The target is a porin from Alteromonadales: MKKHAFLLGLSLLSSTVLADNYNTQVDFDYLTVDDFDIIKLEGTYYFDSVTTDNTAWAEAAFMGRNNSASVSYLDFDGAAYALTLGGDYFYNDIFVGLDVTYTDTDYGSSDTNVSGEVGYFFAQNWLVSISGNDEDFSDSLALNTKYIATLADEAFINLEASFLNDDNDFTAAADYYWTAQSSVGVDLSTEDGYNFGLSAQHFFTPAISARLGYMSLDDDDAIVIGLSGRF

The starting binder is a nanobody: QVQLVESGGGLVQPGGSLRLSCAASGISFTILISGWYRQAPGKQRELVARSISEDNIYYADSVKGRFTISRDNDKSTVYLQMNSLKPEDTAVYYCNILYTYSGSLRVHESWGQGTQVTVSS

Predicted starting complex, target first:
Amino acid sequence: MKKHAFLLGLSLLSSTVLADNYNTQVDFDYLTVDDFDIIKLEGTYYFDSVTTDNTAWAEAAFMGRNNSASVSYLDFDGAAYALTLGGDYFYNDIFVGLDVTYTDTDYGSSDTNVSGEVGYFFAQNWLVSISGNDEDFSDSLALNTKYIATLADEAFINLEASFLNDDNDFTAAADYYWTAQSSVGVDLSTEDGYNFGLSAQHFFTPAISARLGYMSLDDDDAIVIGLSGRF
Amino acid sequence: QVQLVESGGGLVQPGGSLRLSCAASGISFTILISGWYRQAPGKQRELVARSISEDNIYYADSVKGRFTISRDNDKSTVYLQMNSLKPEDTAVYYCNILYTYSGSLRVHESWGQGTQVTVSS
Repeated sequence: MKKHAFLLGLSLLSSTVLADNYNTQVDFDYLTVDDFDIIKLEGTYYFDSVTTDNTAWAEAAFMGRNNSASVSYLDFDGAAYALTLGGDYFYNDIFVGLDVTYTDTDYGSSDTNVSGEVGYFFAQNWLVSISGNDEDFSDSLALNTKYIATLADEAFINLEASFLNDDNDFTAAADYYWTAQSSVGVDLSTEDGYNFGLSAQHFFTPAISARLGYMSLDDDDAIVIGLSGRF
Repeated sequence: QVQLVESGGGLVQPGGSLRLSCAASGISFTILISGWYRQAPGKQRELVARSISEDNIYYADSVKGRFTISRDNDKSTVYLQMNSLKPEDTAVYYCNILYTYSGSLRVHESWGQGTQVTVSS
């Protein structure tokens, strides 16, 4: 990743003013909880151009079923870091996802984790999948679904749910797009240690967006701020 | 889901030592913050020690110099070494962690069931 400084982002913005298509996305996220800070930087490359026509802009790569490769870096307040290589592959109505994560900690250990997902589109906008993890395949199994509805010309809703084999936990999320560029969302979970999340996202241009998030935990709250660039 | 199991509590004479252990079990998680809390009968739960990193550790004034928090991420275990114990240290001790799963920004919080520490002659 080269030269994605603040001033360079302004230059890229002017070069994309006429086109909604993109092949690359860079994401920056900052999370803070109880004086602990997490930074995430992610780059995603789409092998075919992603179009934003007739969809919520944030959901464009899913709706277009765009094959991708990604790399992300997480820094856990200097105490650990994680590096993830990921790939998403779509062929006809089949989805396959794979992530390999390397984590290294300040207290002297490293771990490599492999997770995968296989799914089927029961409609253009409805994916059902099964996911799992190599560290405990049976307990890590989850059944997932994602559905995007068009409510009006530029209004959409994204619905997601997962059933987790571990402790039979359930998660659900909904994102409401009152325009193609703007959304608010909520997520809920029966998993211990997480109550609910709230989110908002807005594209200032086809190339630049921001996110704000809130997580309610048992005795703590987390705040998330994010920025994304497309080109 | 991460579960916490505390051990190492018990009965000890004043001036004695105990080492509490908190073993975390789960799939592909990273401990972000670890801590020990305690609650004596009729009192509110209070923070005893908290660790973000080897260089960022907090201790309550009442235990500073006597207690040491540490962790072993290879074993996913958090420790509290308690030296020079006093009757005032008598309480149920709870382990607490904030953690995330591999590659995720979603933060989770978990509490142990507690282990009793009793300091009396």

The site consists mostly of strands and loops, where target aspartates and glutamates lie among hydrophobic residues such as L31, V33, F36, F76 and L217. The nanobody meets it with all three CDRs and some framework. Numbering is sequential along each chain, without an antibody scheme.

Nothing here is measured: both structures and outcomes are computed. Each design is built on the running best, and its mutations are kept only if it improves on it.

## R50F and L105W

The binder carrying R50F and L105W is predicted to fall far short of the running best. In CDR2, phenylalanine gives up the R50 salt bridge to target D34 and finds no steady partner. In CDR3, L105 sits against target D29, L31, I38, K40 and L74. Tryptophan keeps these and reaches V224, but binder E109 loses hydrogen bonds to the target backbone. Lost charge pairing or a displaced loop could each be responsible.

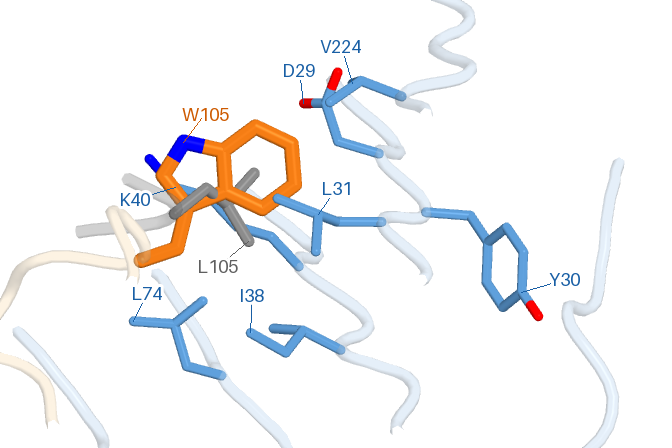
L105W beside target L31, I38, K40 and V224, with the old side chain gray, the new one orange and the target blue. The close-ups each come from a single predicted structure, whose polar contacts are dashed; the text follows the consensus of the predictions, so the two can differ.

## I27L and V107I

With I27L and V107I, the model shows essentially no net effect on binding. In CDR1, leucine stays against target D136 and S140 but leaves D139. In CDR3, isoleucine adds target M215 to the valine's contacts with L31 and L217. These conservative mutations seem tolerated, but neither is kept.

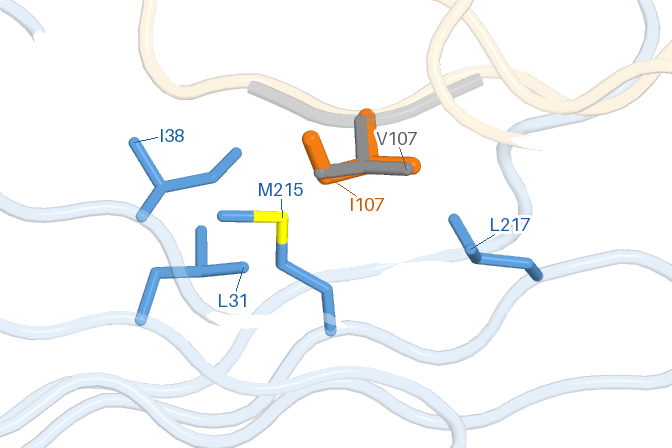
V107I among target L31, I38, M215 and L217.

## I52K and S102P

The I52K and S102P design has higher predicted affinity and becomes the running best. Binder I52 rests on target F36. Lysine preserves that contact and hydrogen bonds to the backbone of target D34 and D35, bringing positive charge to an acidic loop. Proline settles against target T101 and N113, which serine only grazes, and neighboring binder G103 gains a backbone hydrogen bond to target K40. Proline may be steadying CDR3, though the two contributions cannot be separated.

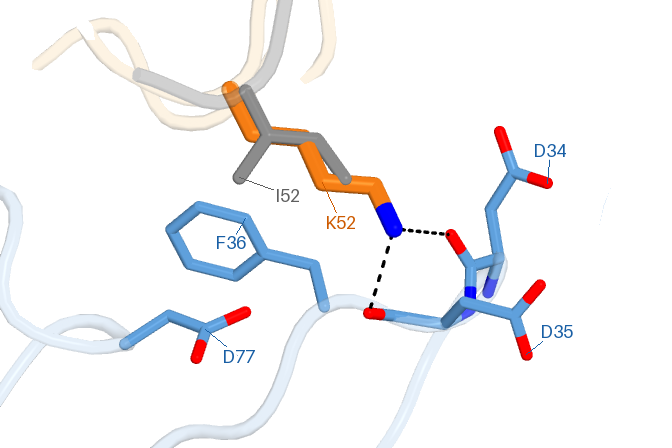
I52K beside target D34, D35, F36 and D77.

## I27F, I33D and P102A

After I27F, I33D and P102A, predicted affinity drops sharply. Phenylalanine loses the isoleucine's contacts with target D139 and D166. Aspartate at binder position 33 hardly reaches target F36, plausibly because a carboxylate suits that ring poorly. Alanine retains the proline's partners, but the bond from binder G103 to target K40 disappears. Any of the three could contribute.

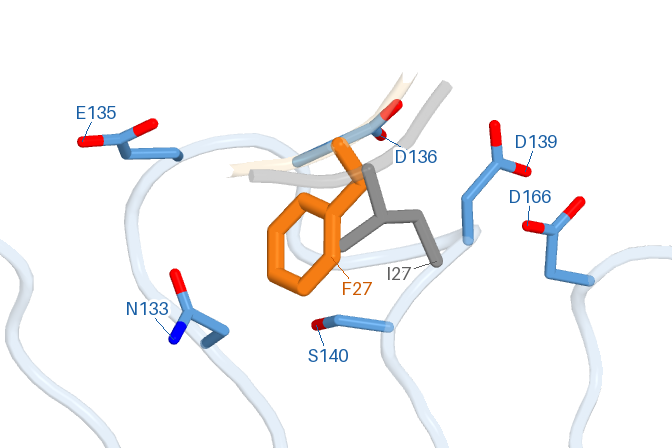
I27F near target D136, D139, S140 and D166.

## L105H and H108L

Against the running best, L105H with H108L gives much weaker modelled binding. The more polar histidine holds target K40 and L74 but loses D29, L31 and I38, suggesting a poorer fit to this partly hydrophobic patch. Binder H108 only skims the target loop from E191 to Y194, and leucine makes no lasting contact there. The hydrogen bond from binder G103 goes too.

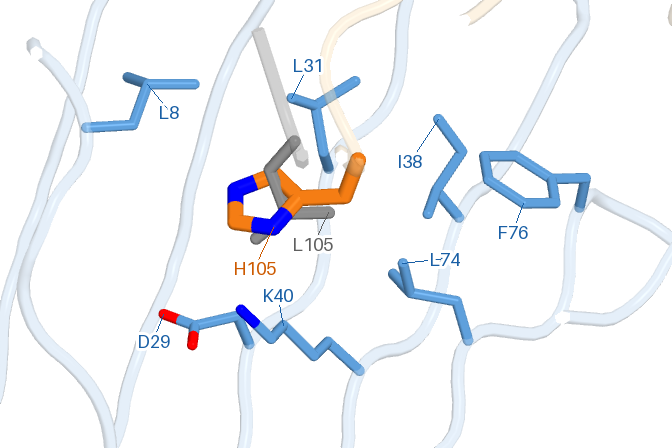
L105H with target D29, L31, I38, K40 and L74.

## P102A and G103L

The predicted effect of P102A and G103L on binding is negative. Alanine comes away from target T101 and N113. Leucine reaches target L74 and T101, but the glycine's backbone bond to target K40 is lost. The proline and glycine pair may support a turn that matters more than the added packing.

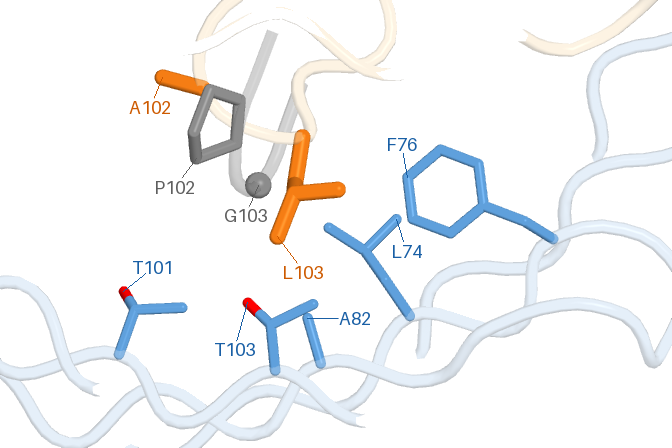
G103L and P102A near target L74, F76 and T101, with the old binder laid onto the new pose.

## S53Y and L105T

Carrying S53Y and L105T, the binder is expected to underperform the running best. Tyrosine gives a marginal CDR2 position a contact with target D77. Threonine, however, retains only target K40 of the leucine's partners. Its short, polar side chain probably leaves the patch underfilled, although the tyrosine may share the cost.

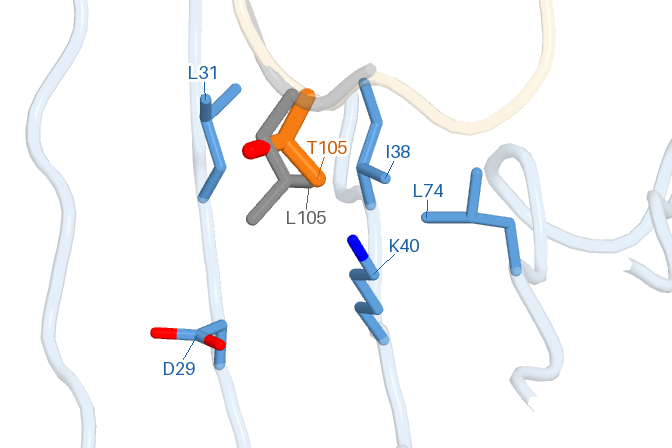
L105T beside target D29, L31, I38, K40 and L74.

## I27L, L98T and R106Q

Changing the binder by I27L, L98T and R106Q impairs predicted binding. Binder position 27 keeps its partners, whereas threonine loses the L98 contact with target V33. Glutamine hydrogen bonds to target Y194 and touches M215, but cannot replace the arginine's salt bridges to target D187 and E191. Since I27L seems tolerated in an earlier design, the CDR3 mutations are the likelier causes.

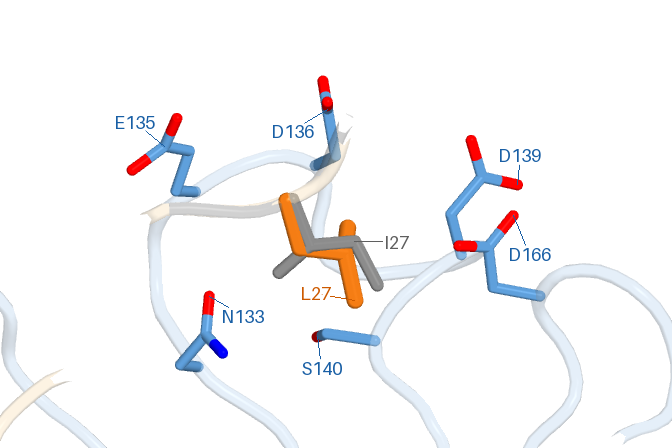
I27L with target D136, D139, S140 and D166.

## I33A and P102G

The I33A and P102G design has lower computed affinity than the running best. Alanine no longer reaches target F36, and glycine only brushes target F76 and T101, where proline rests on T101 and N113. Both remove packing surface, and glycine may also loosen CDR3.

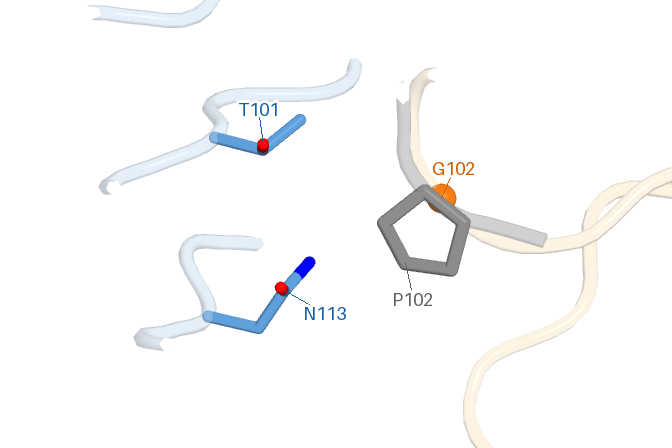
P102G beside target T101 and N113.

## K52V and V107Y

Following K52V and V107Y, modelled affinity decreases greatly. Valine cannot make the lysine's hydrogen bonds to the backbone of target D34 and D35, and scarcely meets F36. Tyrosine keeps target L31 and L217 and adds V33, while binder Q1 loses hydrogen bonds elsewhere. Losing lysine is a plausible cause, but the bulky ring may also shift the fit.

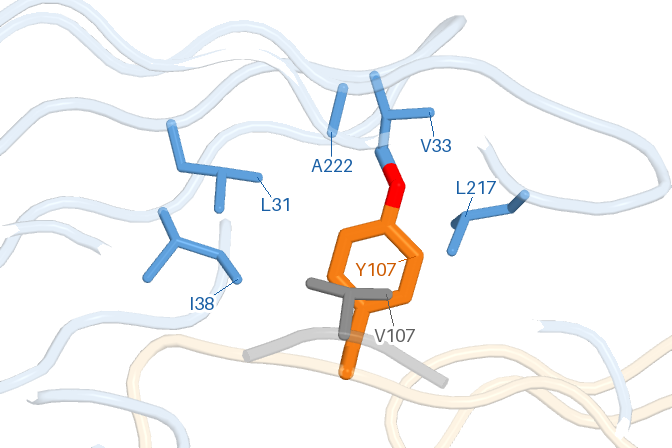
V107Y among target L31, V33, I38, L217 and A222.

## S104N and L105F

Compared with the running best, S104N with L105F is predicted to bind more weakly. Binder S104 grazes target L74, and asparagine has no consistent partner. Phenylalanine keeps all the leucine's contacts and adds target Y30 and V224, yet binder G103 loses its bond to target K40. As with tryptophan, the larger ring may disturb the surrounding loop.

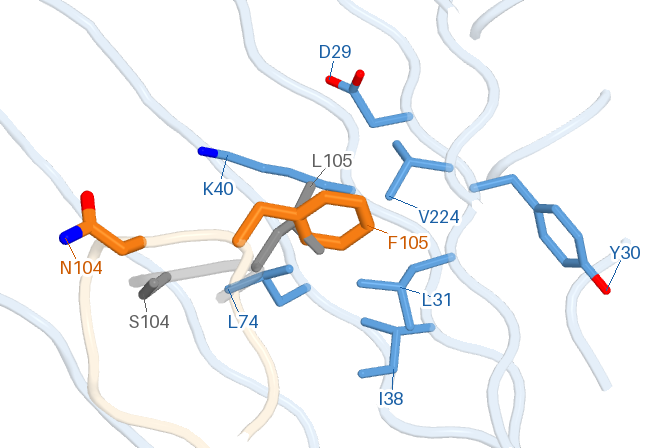
L105F and S104N near target Y30, L31, K40, L74 and V224.

## T30L and E54G

The computed effect of T30L and E54G on binding is positive, and both are carried forward. In CDR1, threonine just brushes target T103, whereas leucine finds hydrophobic partners in target F76 and A80. Glycine gives up the glutamate's packing and backbone hydrogen bond with target Y107. Removing a negative charge near this acidic surface may compensate, or the leucine may account for the gain.

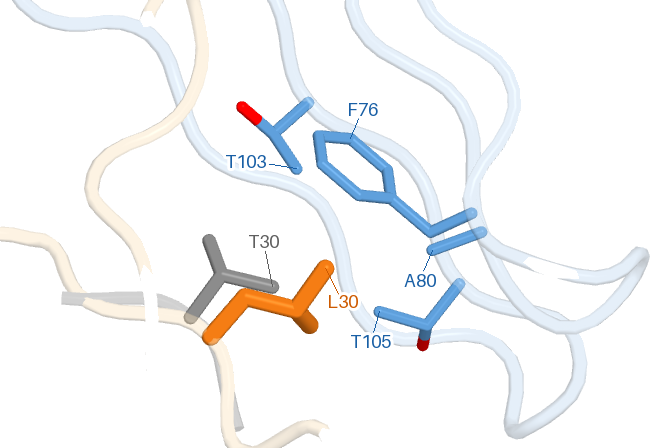
T30L beside target F76, A80, T103 and T105.

## G103S and V107W

The binder with G103S and V107W is predicted to do far worse than the running best. The model cannot place it reliably, so there are no new contacts to explain the result. Serine might upset the turn that bonds to target K40, and tryptophan might crowd the valine's place against target L31 and L217, but both ideas are conjecture.

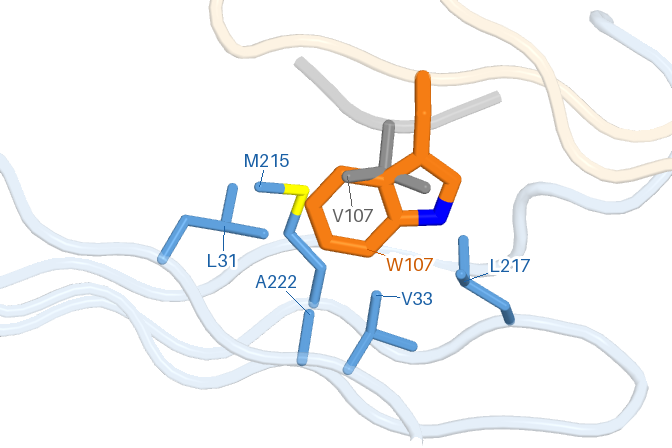
V107W with target L31, V33, M215, L217 and A222.

## Y99W, H108Y and E109N

Introducing Y99W, H108Y and E109N enhances predicted binding, and all three are kept. Binder position 99 goes from no steady contact to a glancing one with target D192. Tyrosine preserves the histidine's hydrogen bond to target E191 and lies against E191, G193 and Y194. Asparagine removes a negative charge beside target D220, keeps a hydrogen bond to the backbone of D218, and pairs backbone to backbone with G193. Better packing and less repulsion are reasonable explanations, though no mutation is tested alone.

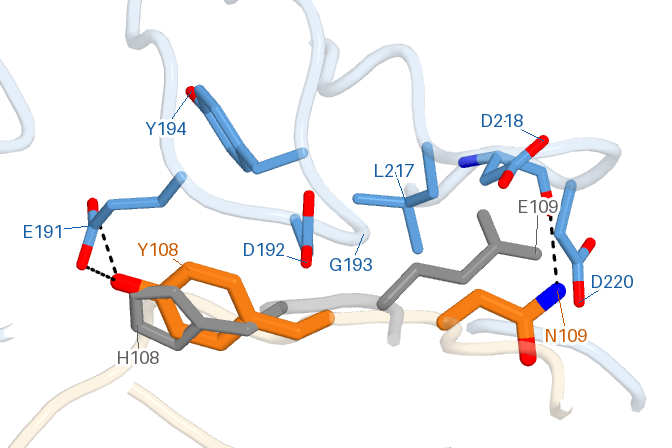
E109N and H108Y near target E191, G193, Y194, D218 and D220.

## R50P and L98A

With R50P and L98A, predicted affinity is far lower than that of the running best. Proline removes the arginine's salt bridge to target D34 and may also strain the CDR2 backbone. In CDR3, alanine loses the leucine's hydrophobic contact with target V33 and only grazes D220. Both losses echo the earlier designs containing R50F and L98T, which suggests that the charge pair and the packing matter, though neither is isolated.

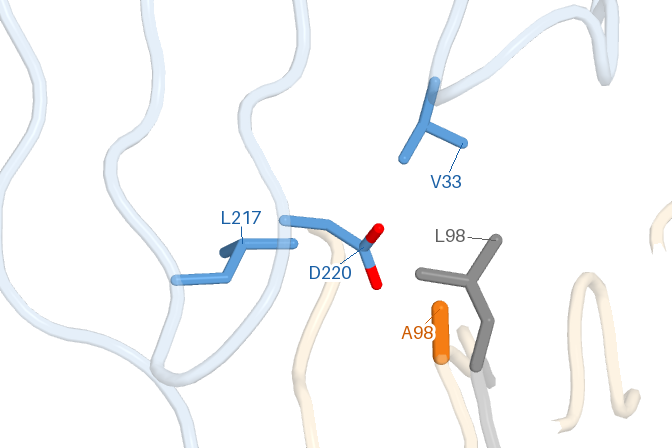
L98A near target V33, L217 and D220.

## What this target wants

The overall best design combines T30L, I52K, E54G, Y99W, S102P, H108Y and E109N. It is predicted to bind far better than the start, with a confidently modelled interface.

Its sequence is: QVQLVESGGGLVQPGGSLRLSCAASGISFLILISGWYRQAPGKQRELVARSKSGDNIYYADSVKGRFTISRDNDKSTVYLQMNSLKPEDTAVYYCNILWTYPGSLRVYNSWGQGTQVTVSS

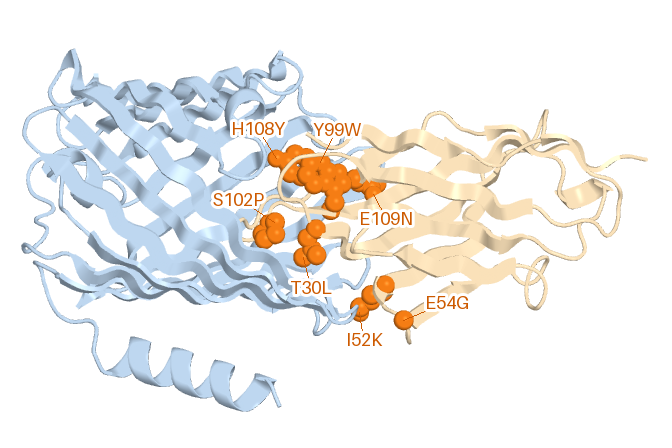
The final complex, with the target pale blue, the binder pale orange and the mutated side chains as orange spheres.

The predictions favor a CDR3 that covers the target strands around L31, V33 and L217 with medium aliphatic side chains: leucine at binder positions 98 and 105, and valine or isoleucine at 107. They also favor binder P102 and G103 in the turn, Y108 against the target's E191 loop, and hydrophobic binder L30, L32 and I33 over target F36 and F76.

Around this packing, the predictions favor meeting the acidic surface with positive or neutral groups. Binder R50 pairs with target D34, binder K52 with target D77, and binder R106 with target D187 and E191, while binder positions 54 and 109 shed their negative charges.

Because mutations always come in groups, these individual preferences remain inferences. The predictions argue against removing those basic residues, shrinking binder positions 33 or 98, putting polar side chains at 105, or placing aromatics at 105 or 107, even when they touch more of the target.